# Side-chain swaps in a minibinder against a DUF1659 protein

The starting design was a helical minibinder of 81 residues, modelled against a DUF1659 domain-containing protein from Clostridia.

Target: MAVTKSIQTTSLSIEVQKSVDKSGDPIYAKKTFSNVKTDAAPENIYDVAEAIKGVLDSKTRDCFINESSSLVTA

Starting design: EDELEEFLEIVNEYVKKYMDEEDVEKFKSYAKQLSKRPKLFRRLYRALKKGLKKWAKKGNKEGIKAFLTIFLQLMKSLANQ

Computed backbone of the complex, before any changes:
């Protein structure tokens, strides 16, 4: 019996500055874009994130791919 | 204004190849709303063109679909500000 990992969902998150704290340091929150195709190559997702950053008025920091997978048997 | 017209041409020529009619209509609706904010809309227009050119050159259908799906979500978010 073989057990495999099957990606069920993928999303993209970008850290976007929402405010500053009392010391004047930026506070970031994640803006998440759901329903990314599970077979999308990371390079394509990265390029999309960079294009989105170019549209946003706020400063951005890191971007993330979020994946959730199931364990399935053959 | 001229950028809105060009945006809509891109939607009719390219976007509808990869997305269903409901999503295409959402693209058009959000574009019309966002065109009232010209600096933001110009950035959106440039981002759409750049992304489509990049992935069309690669022949990457799945990359194009992923890009457009996320781009629509971005437009929705911006239109609701």
């Amino acid at each position: 019996m073989a057990v495999t990992k099957s990606i069920q969902t993928t999303s993209l998150s970008i850290e976007v500055q929402k405010s500053v704290d009392k010391s004047g340091d930026p506070i970031y929150a994640k803006k998440t874009f759901s329903n990314v195709k599970t077979d999308a190559a990371p390079e394509n997702i990265y390029d999309v994130a960079e294009a989105i950053k170019g549209v946003l008025d706020s400063k951005t920091r890191d971007c993330f791919i979020n994946e959730s997978s199931s364990l399935v048997t053959a | 204004e001229d950028e809105l017209e060009e945006f809509l041409e891109i939607v009719n020529e390219y976007v509808k190849k990869y997305m269903d009619e409901e999503d295409v209509e959402k693209f058009k609706s959000y574009a019309k709303q966002l065109s009232k904010r010209p600096k933001l809309f110009r950035r959106l227009y440039r981002a759409l063109k750049k992304g489509l050119k990049k992935w069309a050159k690669k022949g990457n259908k799945e990359g194009i679909k992923a890009f457009l799906t996320i781009f629509l979500q971005l437009m929705k978010s911006l239109a609701n500000q």

The binder sat on the target through its third and fourth helices. From helix 3, R43, K54 and K58 formed salt bridges with the target's D57 and D47, while W55 rested on its N44, D47 and V48. From helix 4, F67, I70 and L74 covered a hydrophobic patch including target F33, V48, I52 and V55, and Q73 and S77 hydrogen-bonded to target S34 and K31, respectively.

All structures and binding outcomes here were computed, and none was measured. Each round modified the incumbent, the best design up to that point, and was compared with it.

## Round 1: R43→L

R43→L ranked worse. The arginine had lain against target V55 and paired with D57, a charge interaction leucine cannot make. The variant could not be placed reliably on the target, so the cause remained uncertain.

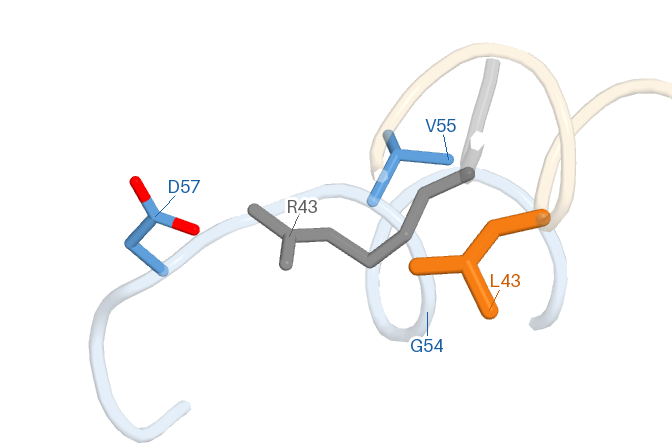
R43→L near target G54, V55 and D57, with the old side chain gray, the new one orange and target residues blue. Here and below, any dashes link polar atoms that lie close in one sampled model; the text goes by what most predictions agree on, which may be fewer bonds.

## Round 2: K58→T

K58→T left predicted binding about the same. The lysine's salt bridge to target D47 disappeared, and the short, neutral threonine found no lasting partner. That bridge appeared dispensable.

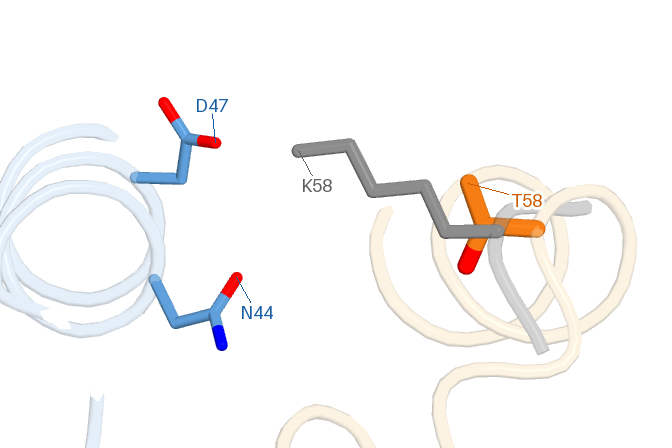
K58→T with target N44 and D47.

## Round 3: E62→D

The calculation was indifferent to E62→D. Glutamate, on helix 4, had made no consistent contact. Aspartate formed a salt bridge with target K37 but also approached the negative D39, so attraction and repulsion may have cancelled.

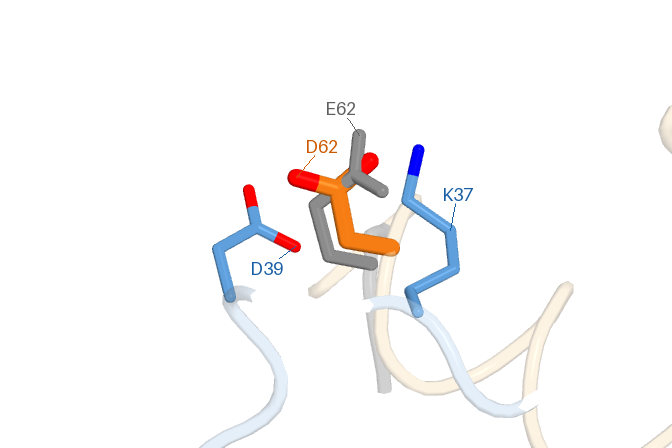
E62→D with target K37 and D39.

## Round 4: A47→I

A47→I was predicted to weaken binding. The helix 3 alanine had only grazed target A51 and V55. With isoleucine, the model gave no trustworthy binding arrangement, leaving the loss unexplained.

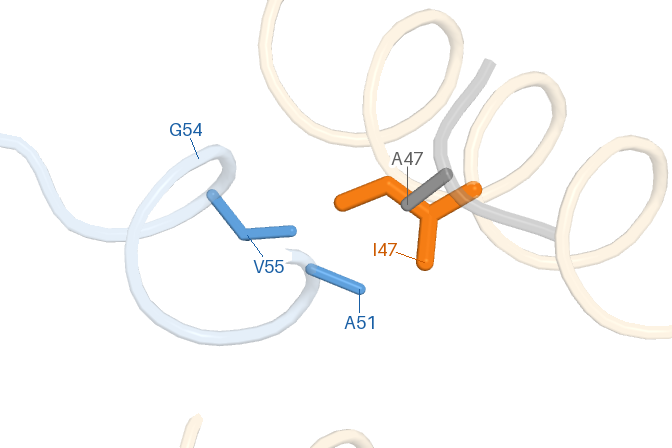
A47→I with target A51, G54 and V55.

## Round 5: G51→N

With G51→N, the modelled interface improved greatly. Glycine had offered the target no regular contact, and asparagine merely brushed target A51. Elsewhere, binder F67 settled against that same alanine, while R43 lost its packing with target V55 and K54 let go of target D47.

So light a new contact hardly explains the gain. Replacing a flexible glycine may have steadied helix 3 or adjusted how it sat. This variant became the incumbent.

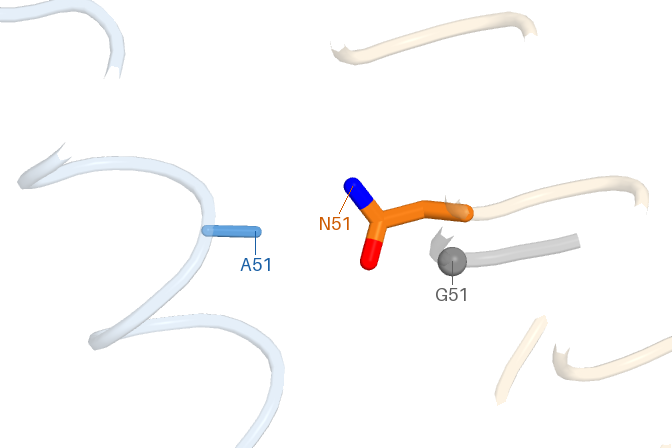
G51→N with target A51.

## Round 6: G63→A

G63→A was strongly favored by the calculation. Glycine had skimmed target N44 and V48, whereas alanine's methyl group pressed against N44. The neighboring binder E62 now leaned on target A40 and hydrogen-bonded to N44 and the backbone of A41, although binder L74 lost contact with target F33.

Alanine suits a helix better than glycine, and it plausibly both filled a small gap and steadied the start of helix 4. The swap was carried forward alongside N51.

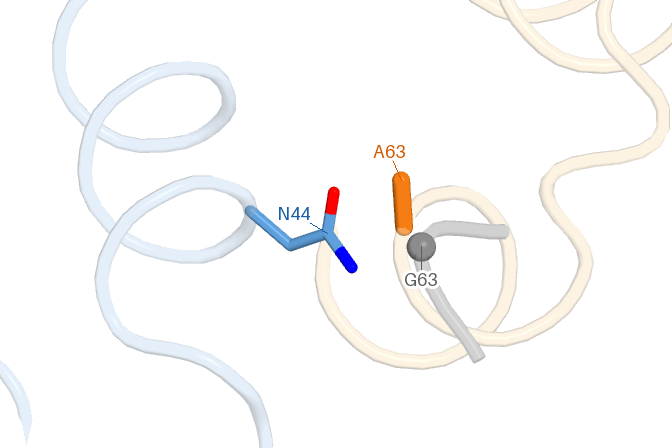
G63→A with target N44.

## Round 7: A47→V

Predicted binding was essentially unchanged by A47→V. Valine rested on target G54 and V55, where alanine had only grazed V55, and binder L74 regained target F33. The extra contact brought no benefit. Valine was tolerated where the larger isoleucine had not been, though on a different incumbent.

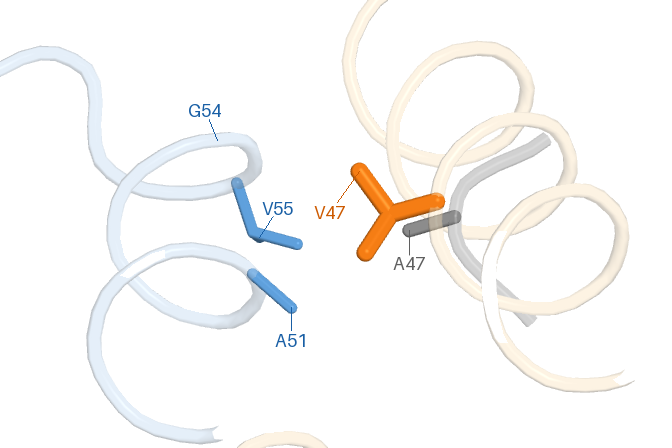
A47→V with target A51, G54 and V55.

## Round 8: R43→A + E62→V

R43→A + E62→V ranked far worse. Arginine had bridged to target D57 and hydrogen-bonded to the backbone of V55 and L56; alanine kept only a faint touch on V55. Valine at 62 preserved the contact with target A40 but could not make glutamate's hydrogen bonds to A41 and N44. Polar contacts thus vanished at both ends of the interface, and the cost could not be assigned to either swap alone.

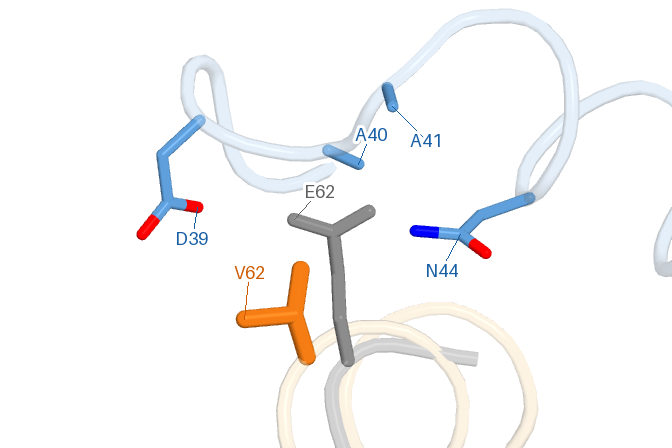
E62→V with target D39, A40, A41 and N44.

## Round 9: A47→F + N51→F

The modelled interface deteriorated sharply with A47→F + N51→F. Both positions had touched the target only lightly. Now F47 lay against target A51, I52 and V55, and F51 against target D47, V48 and A51.

The binder shifted, however. Its K54 regained the bridge to target D47, but its W55, N60 and E62 lost contacts with target D47, N44 and A40, respectively. Together, the rings were probably too bulky for the existing fit.

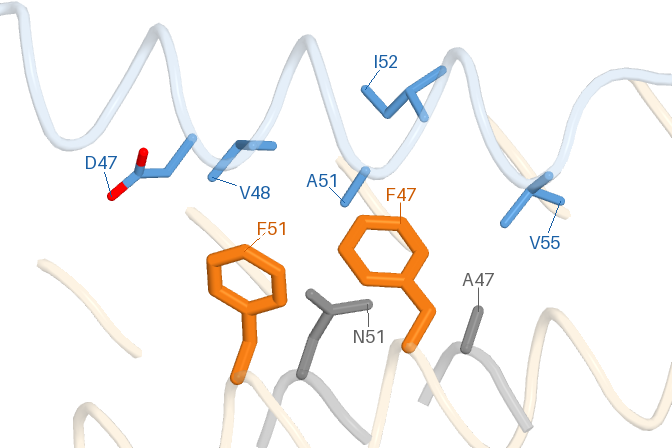
A47→F + N51→F with target D47, V48, A51, I52 and V55.

## Round 10: L74→A

L74→A reduced predicted binding. Leucine had nestled against target I52 and V55, whereas alanine scarcely reached these or F33. Binder F71 picked up contact with I52, and E62 came near the like-charged target D39. The shorter side chain probably left the hydrophobic patch underfilled.

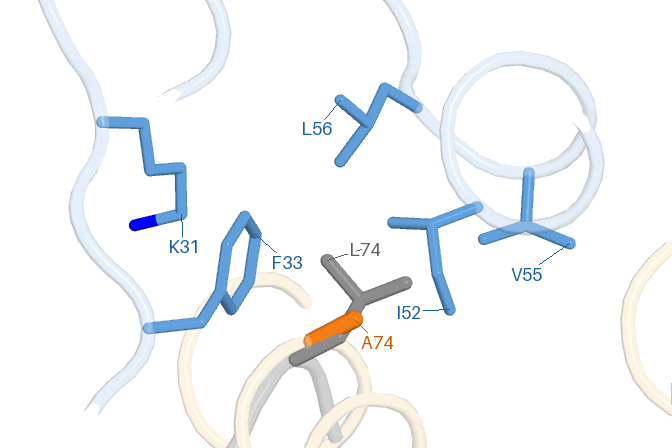
L74→A with target K31, F33, I52, V55 and L56.

## Round 11: Q73→H

The calculation heavily disfavored Q73→H. Histidine still lay against target F33 and S34, but glutamine's hydrogen bonds to S34, including its backbone, were gone. Binder E62 again approached target D39. The flexible amide seemed to offer a bonding geometry at the end of this target strand that the ring could not match.

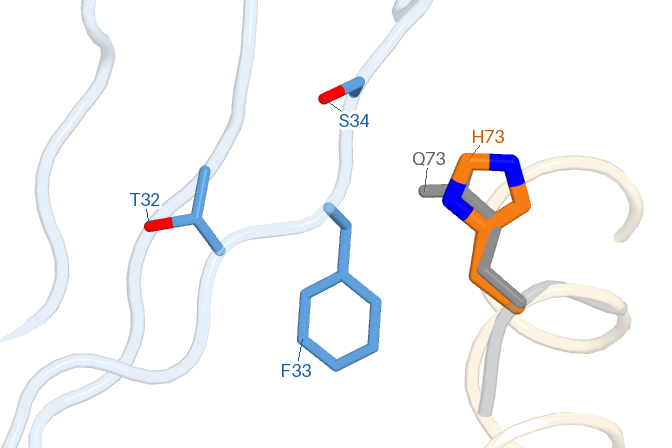
Q73→H with target T32, F33 and S34.

## Round 12: R43→T

R43→T ranked level with the incumbent. Threonine sat against target V55, giving up arginine's bridge to D57 and its hydrogen bonds to the backbone of V55 and L56. Binder L74 also lost target I52.

Arginine's polar contacts therefore appeared nonessential here. This hinted that E62→V mattered in round 8, although alanine at 43 was never tried alone, and it left leucine's earlier penalty unexplained.

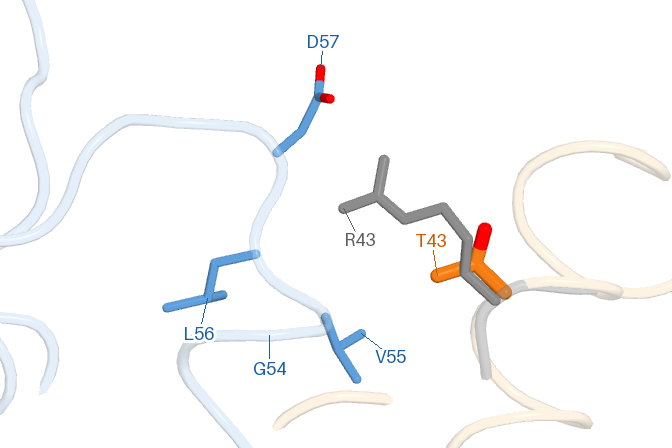
R43→T with target G54, V55, L56 and D57.

## Round 13: L74→P

L74→P was predicted to weaken binding severely. Leucine had covered target I52 and V55, and the proline variant yielded no dependable complex. Proline lacks leucine's reach and a backbone NH, so it probably disrupted helix 4 as well as removing hydrophobic contact.

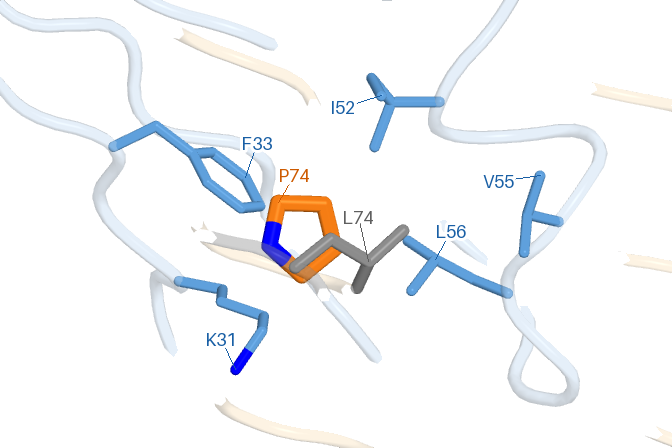
L74→P, laid onto the earlier design's pose, with target K31, F33, I52, V55 and L56.

## Round 14: Y45→H

Y45→H made no appreciable difference to predicted binding. Neither ring engaged the target consistently, which suggested that this helix 3 position lay outside the binding face.

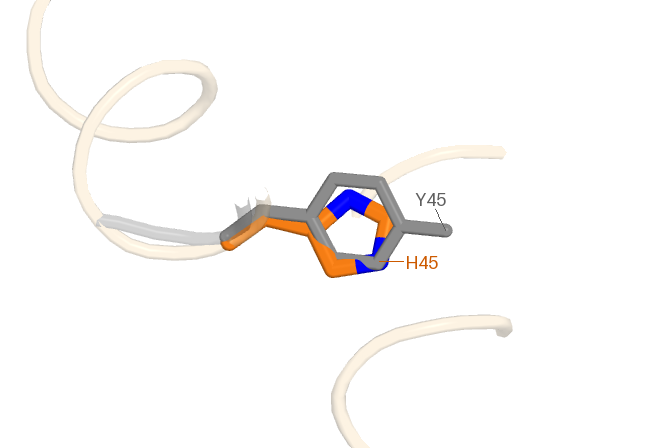
Y45→H, with no target residue close enough to be drawn.

## Round 15: F67→L

Predicted binding fell steeply with F67→L. Phenylalanine had spanned target V48, A51 and I52, while leucine reached only V48. Binder E62 also lost its hold on target A40, A41 and N44. Renewed contacts from binder K54 to target D47 and from binder L74 to target F33 did not compensate. The broad ring apparently helped seat helix 4 in a way that a smaller hydrophobic group could not.

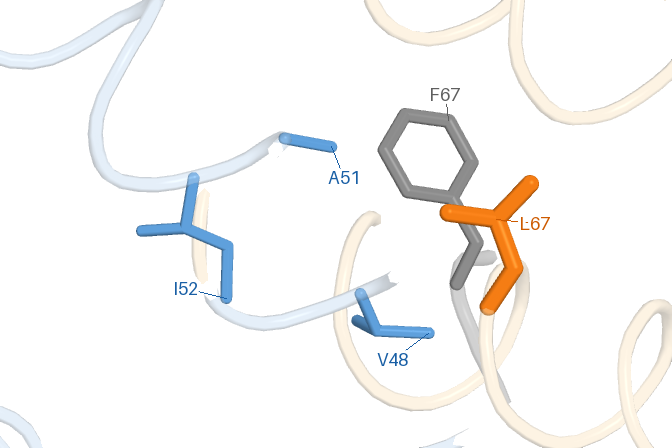
F67→L with target V48, A51 and I52.

## Round 16: K54→R + A66→I

K54→R + A66→I improved predicted binding. On helix 3, lysine had no longer held a target partner, and arginine restored the salt bridge to target D47. On helix 4, alanine had only brushed target I45 and V48, whereas isoleucine fitted against A40, N44 and V48. Binder W55 gained a hydrogen bond to target D47, and E62 leaned on target K37, though close to the negative D39.

Arginine's longer reach and isoleucine's fuller packing were both plausible contributors, but neither was tested separately. Both swaps entered the incumbent.

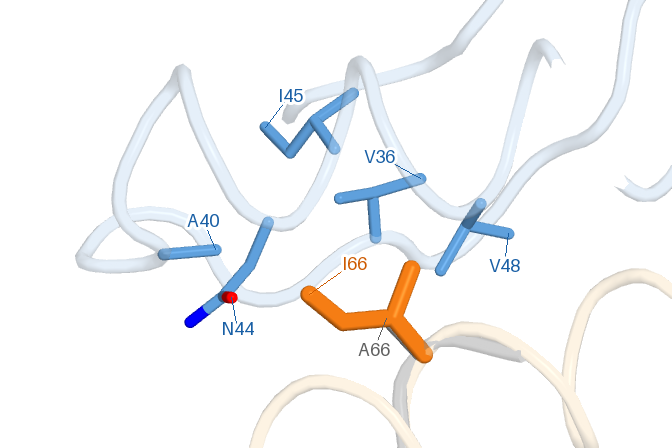
A66→I with target V36, A40, N44, I45 and V48.

## Round 17: D20→G

The ranking held about steady with D20→G. This binder loop position had no sustained target contact before or after, consistent with its charge contributing little to the interface.

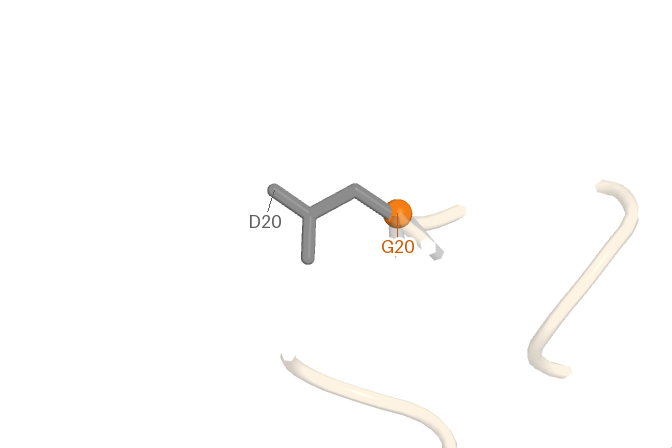
D20→G, with no target residue near enough to be drawn.

## Round 18: I70→R

I70→R ranked much worse. Isoleucine had sat among target L12, F33 and I52. Arginine touched F33, V36 and I52 and hydrogen-bonded to the backbone of S34 and N35, but lost L12. Binder E62, F67 and T69 also lost contact with target K37, I52 and N35, respectively. The new bonds probably could not repay the cost of putting a long, charged side chain into a hydrophobic site.

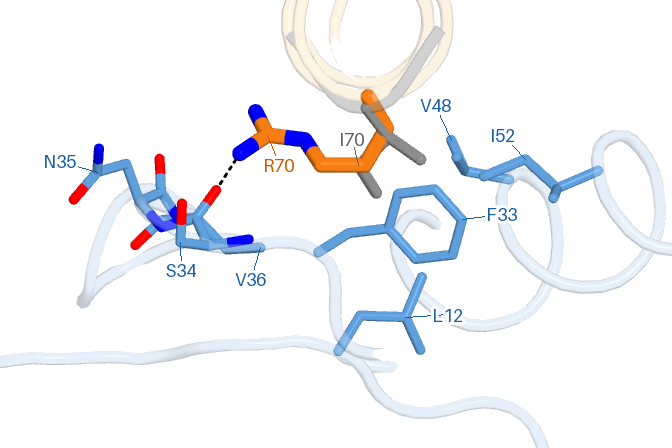
I70→R with target L12, F33, S34, N35, V36, V48 and I52.

## The final design and the target's preferences

The best design came from round 16 and carried G51→N + K54→R + G63→A + A66→I. It ranked far better than the start, and its interface was predicted with confidence.

Final design: EDELEEFLEIVNEYVKKYMDEEDVEKFKSYAKQLSKRPKLFRRLYRALKKNLKRWAKKGNKEAIKIFLTIFLQLMKSLANQ

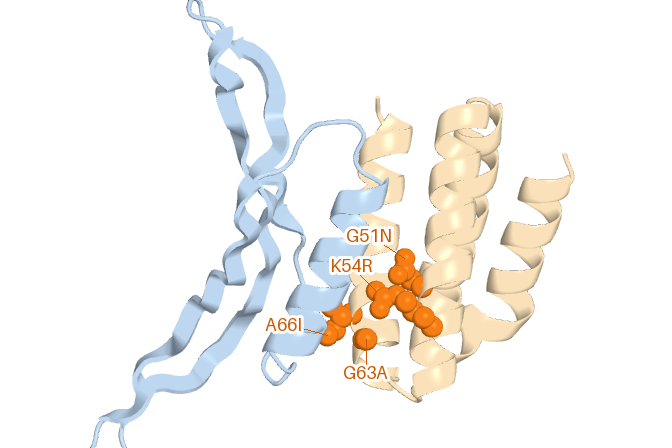
The final complex, with the target pale blue, the binder pale orange and side chains that differ from the start as orange spheres.

The predictions favored a hydrophobic core on binder helix 4: aromatic F67 over target V48, A51 and I52, branched I70 against target L12 and F33, and L74 reaching target I52 and V55. Around it, they favored glutamine at 73 to hydrogen-bond with target S34, and asparagine at 51 and alanine at 63 in place of glycines. Arginine at 54, facing target D47, and isoleucine at 66, against target V48, were supported as a pair. Binder E62 appeared worth keeping for its bonds to target A41 and N44, though that evidence was indirect. Binder W55 stayed against target D47 and V48 but was never varied.

The calculation disfavored smaller side chains at binder positions 67 and 74, arginine at 70, histidine at 73, proline at 74 and paired aromatic rings at 47 and 51. Leucine at 43 and isoleucine at 47 also fared worse on the starting design. The salt bridges from R43 and K58 could each be given up for threonine, so the predictions chiefly favored a well-seated, closely fitting hydrophobic face with hydrogen bonds at its edges.